Researcher: The target is the putative phosphoesterase GTNG_0743 from Geobacillus thermodenitrificans: MKYGIVLFPSKCIQDFANSYRKRYDSHYALIPPHITLKYPFEANEGQLKEMTKELHRIAAETPPIPIKVTKFSSFYPTSNIIYLKVEQNDVLKHLHEQLHSGLFAGKPEFAFVPHITIGRDLPGAEYADVYSQVKLQHVHFEETIDRFHLLYQLENGSWTVYDTFVVGGKETV

The starting minibinder is: GAYDDLDLDDVRDALALLIAQIMAEFGEGLSADPDEAAEEAAEAYLSKPNPNREWLKEVLKDPEKREIFMEAFREYMREMQR

Modeller: Every structure and outcome here comes from computation, not from measurement.

Researcher: The first candidate carries p.Asp13Gly and p.Met80Leu. Binder Asp13 rests against target Phe75 and Val113 and forms a salt bridge with Lys85, while binder Met80 touches target Pro108. What happens?

Modeller: The pair is predicted to impair binding severely, and no reliable complex emerges. Glycine removes a charge pair and may loosen helix 1, though the two mutations' effects cannot be separated.

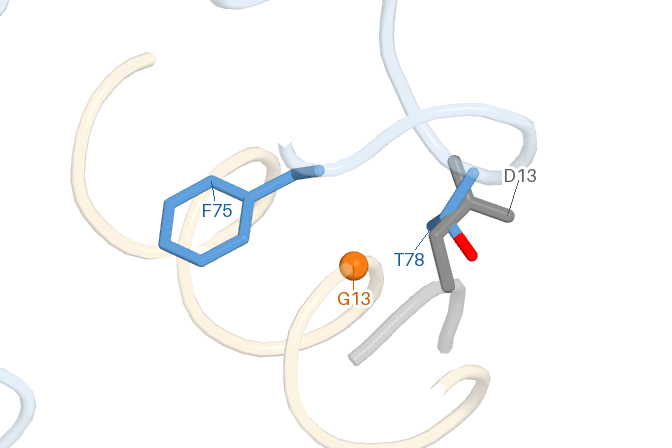
Here p.Asp13Gly appears near target Phe75 and Thr78, with the old binder overlaid on the new pose (old side chain gray, new orange, target blue). The close-ups each come from a single predicted structure, whose polar contacts are dashed; a bond that most other predictions lack is treated as absent in the text.

Researcher: What about p.Ala20Pro with p.Phe69Tyr? Binder Ala20 lies against target Phe110 and Ala111; binder Phe69, in helix 4, has no lasting target contact.

Modeller: This is a far poorer predicted binder, with no dependable placement. Proline lacks a backbone amide hydrogen and probably disrupts helix 1.

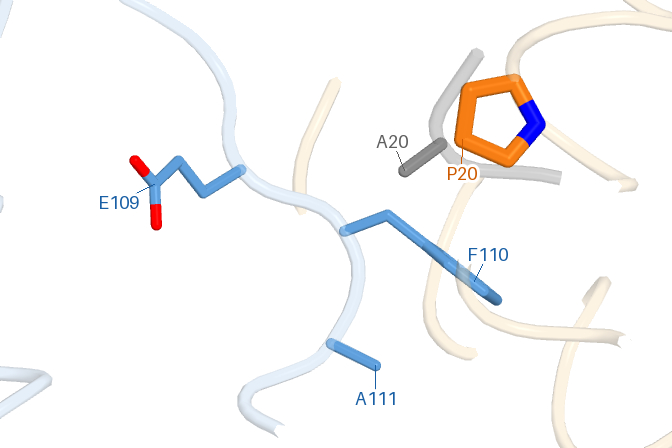
The p.Ala20Pro site is shown beside target Glu109, Phe110 and Ala111.

Researcher: Next come p.Trp55Phe and p.Asp62Asn. Binder Trp55, in helix 3, touches target Pro77 and hydrogen-bonds to Thr78. The binder's loop residue Asp62 has no stable target partner.

Modeller: They are expected to help slightly, and this becomes the best design so far. Binder Phe55 keeps target Pro77 without the hydrogen bond, suggesting that bond is dispensable; binder Asn62 stays uninvolved. Elsewhere, binder Glu75 pairs with target Lys93, but the small gain has no clear cause.

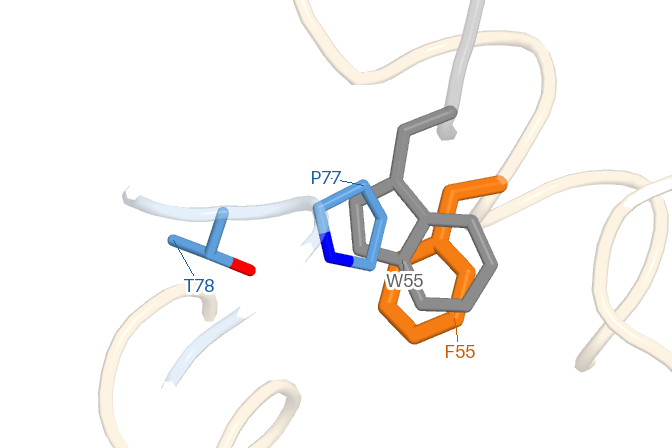
The mutation p.Trp55Phe is drawn with target Pro77 and Thr78.

Researcher: On that background, how do p.Asn52Leu and p.Glu79Met fare? The binder's loop residue Asn52 grazes target Pro77 and Thr78, and binder Glu79, in helix 4, sits near the likewise negative target Glu97.

Modeller: They are predicted to improve binding greatly, and both carry forward. Binder Leu52 settles against target Pro77 and Thr78, and binder Met79 against target Pro108, Phe110 and Ala111. Burying nonpolar surface and relieving repulsion plausibly outweigh the salt bridges lost elsewhere, although neither mutation can take sole credit.

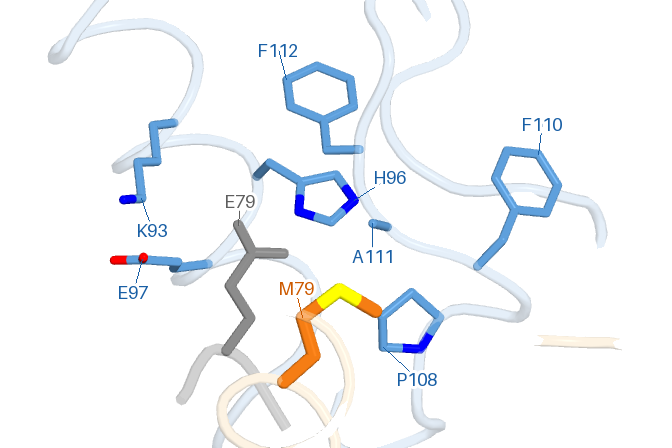
The view of p.Glu79Met includes target Glu97, Pro108, Phe110 and Ala111.

Researcher: Consider p.Glu64Lys, p.Ala72Val and p.Met80Leu, all in helix 4. Of these binder residues, only Met80 steadily contacts the target, at Lys107 and Pro108.

Modeller: The set is computed to be favorable and joins the best design so far. Binder Leu80 retains target Pro108, binder Val72 brushes target Ala111, and binder Lys64 remains unengaged. Binder Tyr76 gains a hydrogen bond to the backbone of target Pro108 and packing against Phe110, while binder Met79 trades target Phe110 for His96. Helix 4 may simply sit better. Since p.Met80Leu is accommodated here, p.Asp13Gly looks the likelier problem in the first candidate.

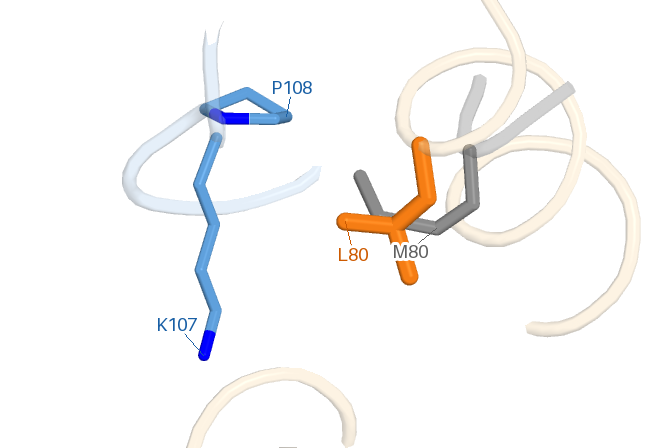
Target Lys107 and Pro108 are shown with p.Met80Leu.

Researcher: And p.Leu17Val with p.Met79Val? Binder Leu17, in helix 1, meets target Phe75, Thr78 and Phe110; binder Met79 meets target His96, Pro108 and Ala111.

Modeller: These are expected to hurt badly. Binder Val17 keeps the same partners, but binder Val79 touches target His96 and His100, leaving Pro108 and Ala111. Valine is probably too short there, and its branching next to the backbone suits helices poorly.

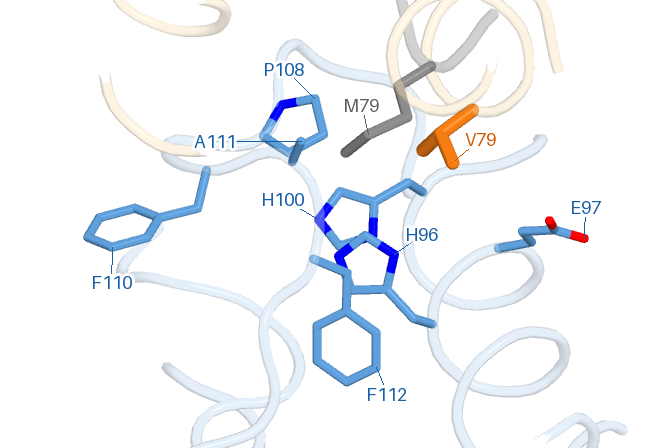
The p.Met79Val site appears among target His96, His100, Pro108 and Ala111.

Researcher: Another candidate combines p.Leu17Met, at that same helix 1 contact, with p.Phe55Ile, where the binder's ring lies on target Pro77.

Modeller: It is a much poorer predicted binder than the best design so far. Binder Met17 keeps target Phe75 and Thr78, but both it and binder Ala20 lose target Phe110. Binder Ile55 still reaches target Pro77, though an aromatic face may fit proline better.

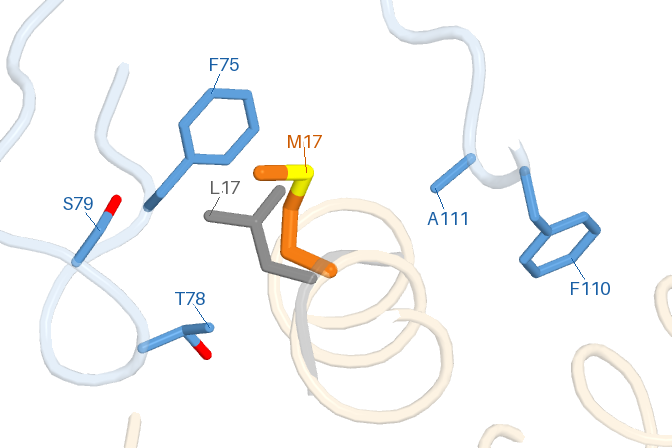
This close-up shows p.Leu17Met with target Phe75, Thr78 and Phe110.

Researcher: What of p.Leu6Glu, p.Leu52Gln and p.Met79Glu? The binder's loop residue Leu6 skims target Tyr76 and Pro77. Binder Leu52 covers target Pro77 and Thr78, and binder Met79 spans target His96, Pro108 and Ala111.

Modeller: Together they are predicted to be highly damaging. Binder Glu6 holds no contact, and binder Glu79 only grazes target His96 and Pro108. Binder Gln52 keeps its partners and adds a hydrogen bond to the backbone of target Pro77. Putting a charge beside a largely nonpolar patch probably costs more than that bond returns.

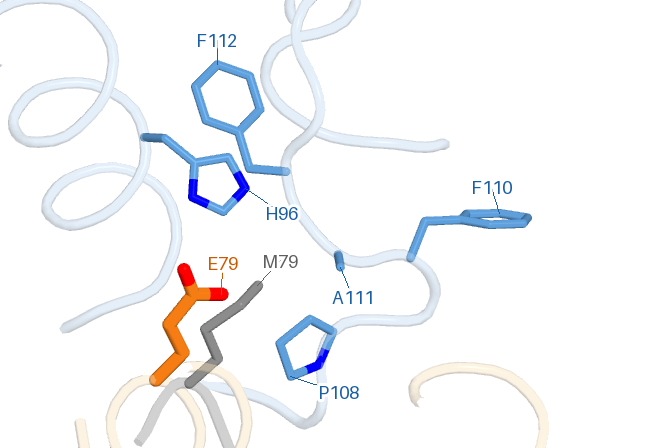
The mutation p.Met79Glu is pictured with target His96, Pro108 and Ala111.

Researcher: Suppose p.Met79Glu comes with p.Leu52Ile and p.Phe55Trp instead, replacing two binder residues that lean on target Pro77.

Modeller: That is computed to be strongly unfavorable. Binder Ile52 and Trp55 both touch target Pro77, but the former loses target Thr78. Binder Glu79 hardly reaches target Ala111 and Phe112. Losing methionine's packing is again a plausible cause, though not an isolated one.

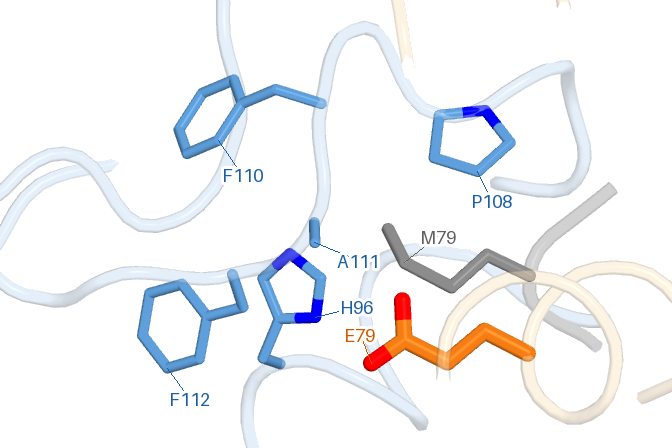
Here p.Met79Glu is seen with target Pro108, Ala111 and Phe112.

Researcher: How about p.Leu52Met and p.Phe55Leu, changing only the binder pair over target Pro77 and Thr78?

Modeller: They are predicted to impair binding sharply, leaving no trustworthy pose. Both replacements are hydrophobic, so shape seems to matter too, either for the interface or for the binder's own fold.

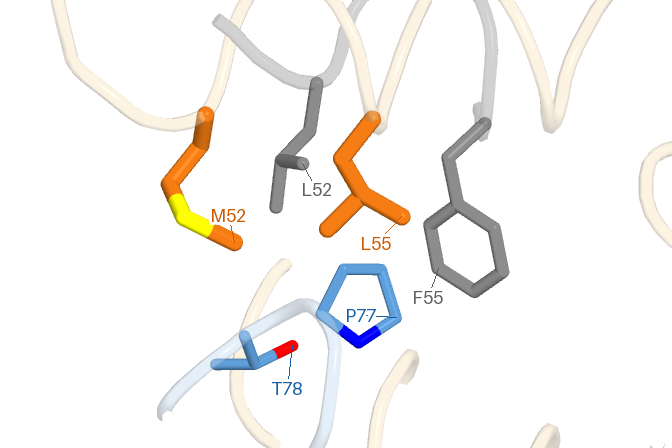
Both p.Leu52Met and p.Phe55Leu are drawn beside target Pro77 and Thr78.

Researcher: Take p.Leu18His, p.Phe55Trp and p.Arg82His. Binder Leu18, in helix 1, brushes target Thr78; binder Phe55 touches target Pro77; and the binder's terminal Arg82 forms a salt bridge with target Glu97.

Modeller: The combination is expected to hurt greatly, and the pose is too uncertain to read contacts from. Mostly neutral histidine would weaken the charge pair, and at binder position 18 it may disturb helix packing.

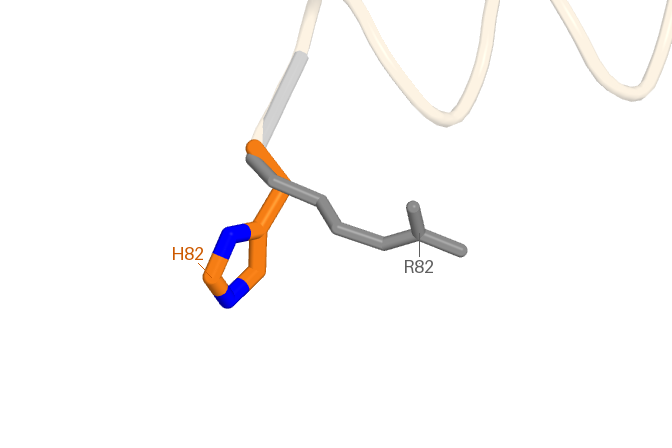
With the old binder overlaid on the new pose, p.Arg82His has no target residue near enough to draw.

Researcher: What follows from p.Asp13Gln and p.Leu17Gln? Binder Asp13 engages target Phe75, Tyr83, Lys85 and Val113, while binder Leu17 nestles among target Phe75, Thr78 and Phe110.

Modeller: The result is a far poorer predicted binder, without a convincing complex. Glutamine offers neither aspartate's charge nor leucine's nonpolar surface, and either loss could be responsible.

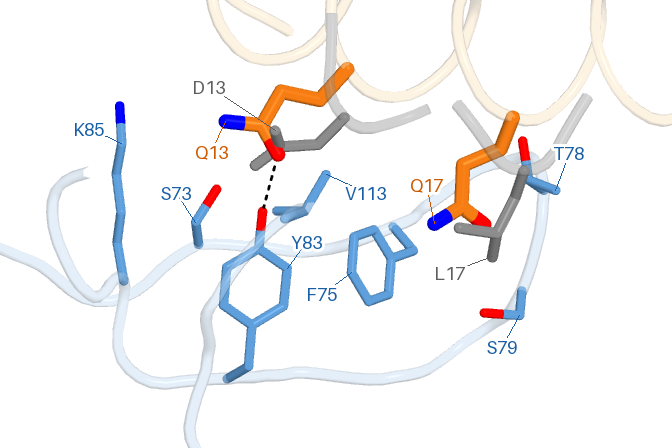
The mutations p.Asp13Gln and p.Leu17Gln appear with target Phe75, Thr78, Tyr83 and Lys85.

Researcher: And p.Asp10Tyr, p.Ala24Arg and p.Tyr76His? In helix 1, binder Asp10 pairs with target Lys71 and hydrogen-bonds to Ser73, and binder Ala24 skims target Lys107. Binder Tyr76 holds target Pro108 and Phe110.

Modeller: These are predicted to be very damaging. Binder Tyr10 hydrogen-bonds to the target backbone at Ser74 and Tyr76, as binder Arg24 does at target Glu109. However, the aspartate's interactions vanish, and binder His76 merely grazes target Phe110 and Ala111. The new bonds apparently cannot offset the lost salt bridge and looser helix 4 packing.

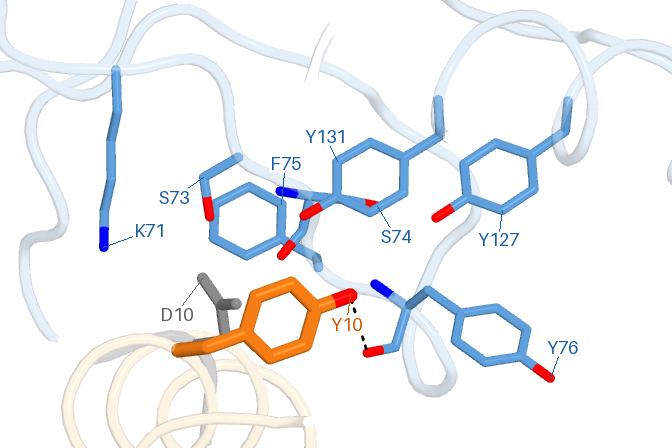
The p.Asp10Tyr site is shown with target Lys71, Ser73, Ser74 and Tyr76.

Researcher: How do p.Asp10Ile, p.Ala14Thr and p.Leu52Phe compare? Binder Asp10 engages target Lys71 and Ser73, the backbone of binder Ala14 hydrogen-bonds to target Thr78, and binder Leu52 covers target Pro77 and Thr78.

Modeller: They are computed to be highly unfavorable. Binder Thr14 adds hydrogen bonds and packing along target Phe75 to Thr78, and binder Phe52 retains leucine's partners. Yet binder Ile10 makes only glancing contacts, and binder Leu80 and Arg82 release target Pro108 and Glu97, respectively. Those losses, including the salt bridges, may outweigh the gains.

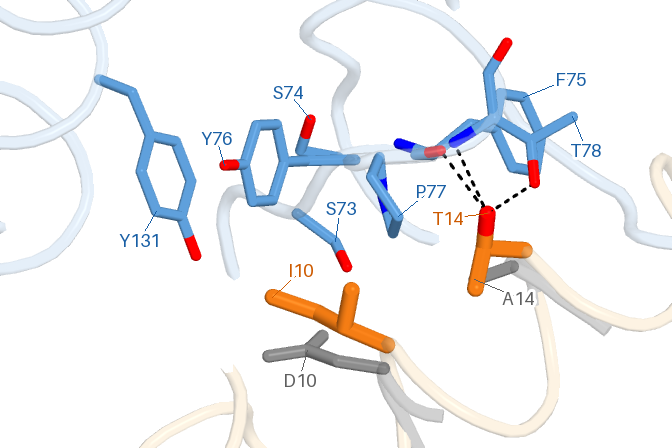
Target Ser73, Phe75, Tyr76, Pro77 and Thr78 accompany p.Ala14Thr and p.Asp10Ile.

Researcher: Which design is best overall?

Modeller: The fifth candidate, a far better predicted binder than the start, with a confidently modelled interface. It carries p.Asn52Leu, p.Trp55Phe, p.Asp62Asn, p.Glu64Lys, p.Ala72Val, p.Glu79Met and p.Met80Leu.

Its sequence is: GAYDDLDLDDVRDALALLIAQIMAEFGEGLSADPDEAAEEAAEAYLSKPNPLREFLKEVLKNPKKREIFMEVFREYMRMLQR

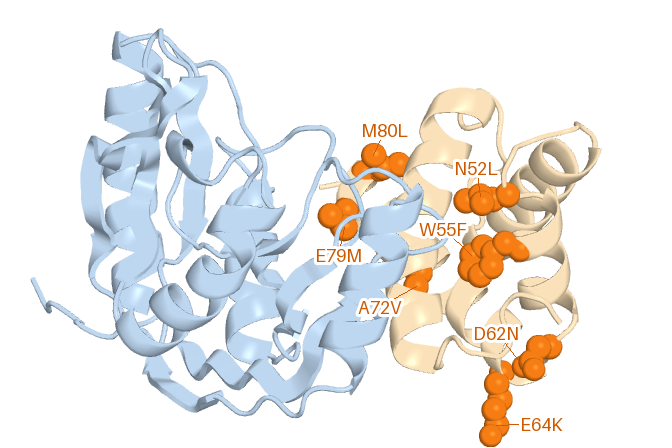
The whole final complex shows the target in pale blue, the binder in pale orange and the changed side chains as orange spheres.

Researcher: What does this target want from a binder?

Modeller: The predictions favor well-fitted nonpolar side chains against two target loops. Binder Leu52 and Phe55 cover the loop around target Pro77; binder Tyr76, Met79 and Leu80 cover target Pro108 to Ala111; and binder Leu17 bridges both, with small Ala20 nearby. They also favor keeping complementary charges: binder Asp10 and Asp13 facing target Lys71 and Lys85, and binder Arg82 facing target Glu97.

They disfavor glycine or proline in helix 1, glutamate or valine at binder position 79, and trading established packing or salt bridges for extra hydrogen bonds. Even swaps among hydrophobic residues at binder positions 17, 52 and 55 look risky. Because the mutations come in groups, each single-position preference remains an inference.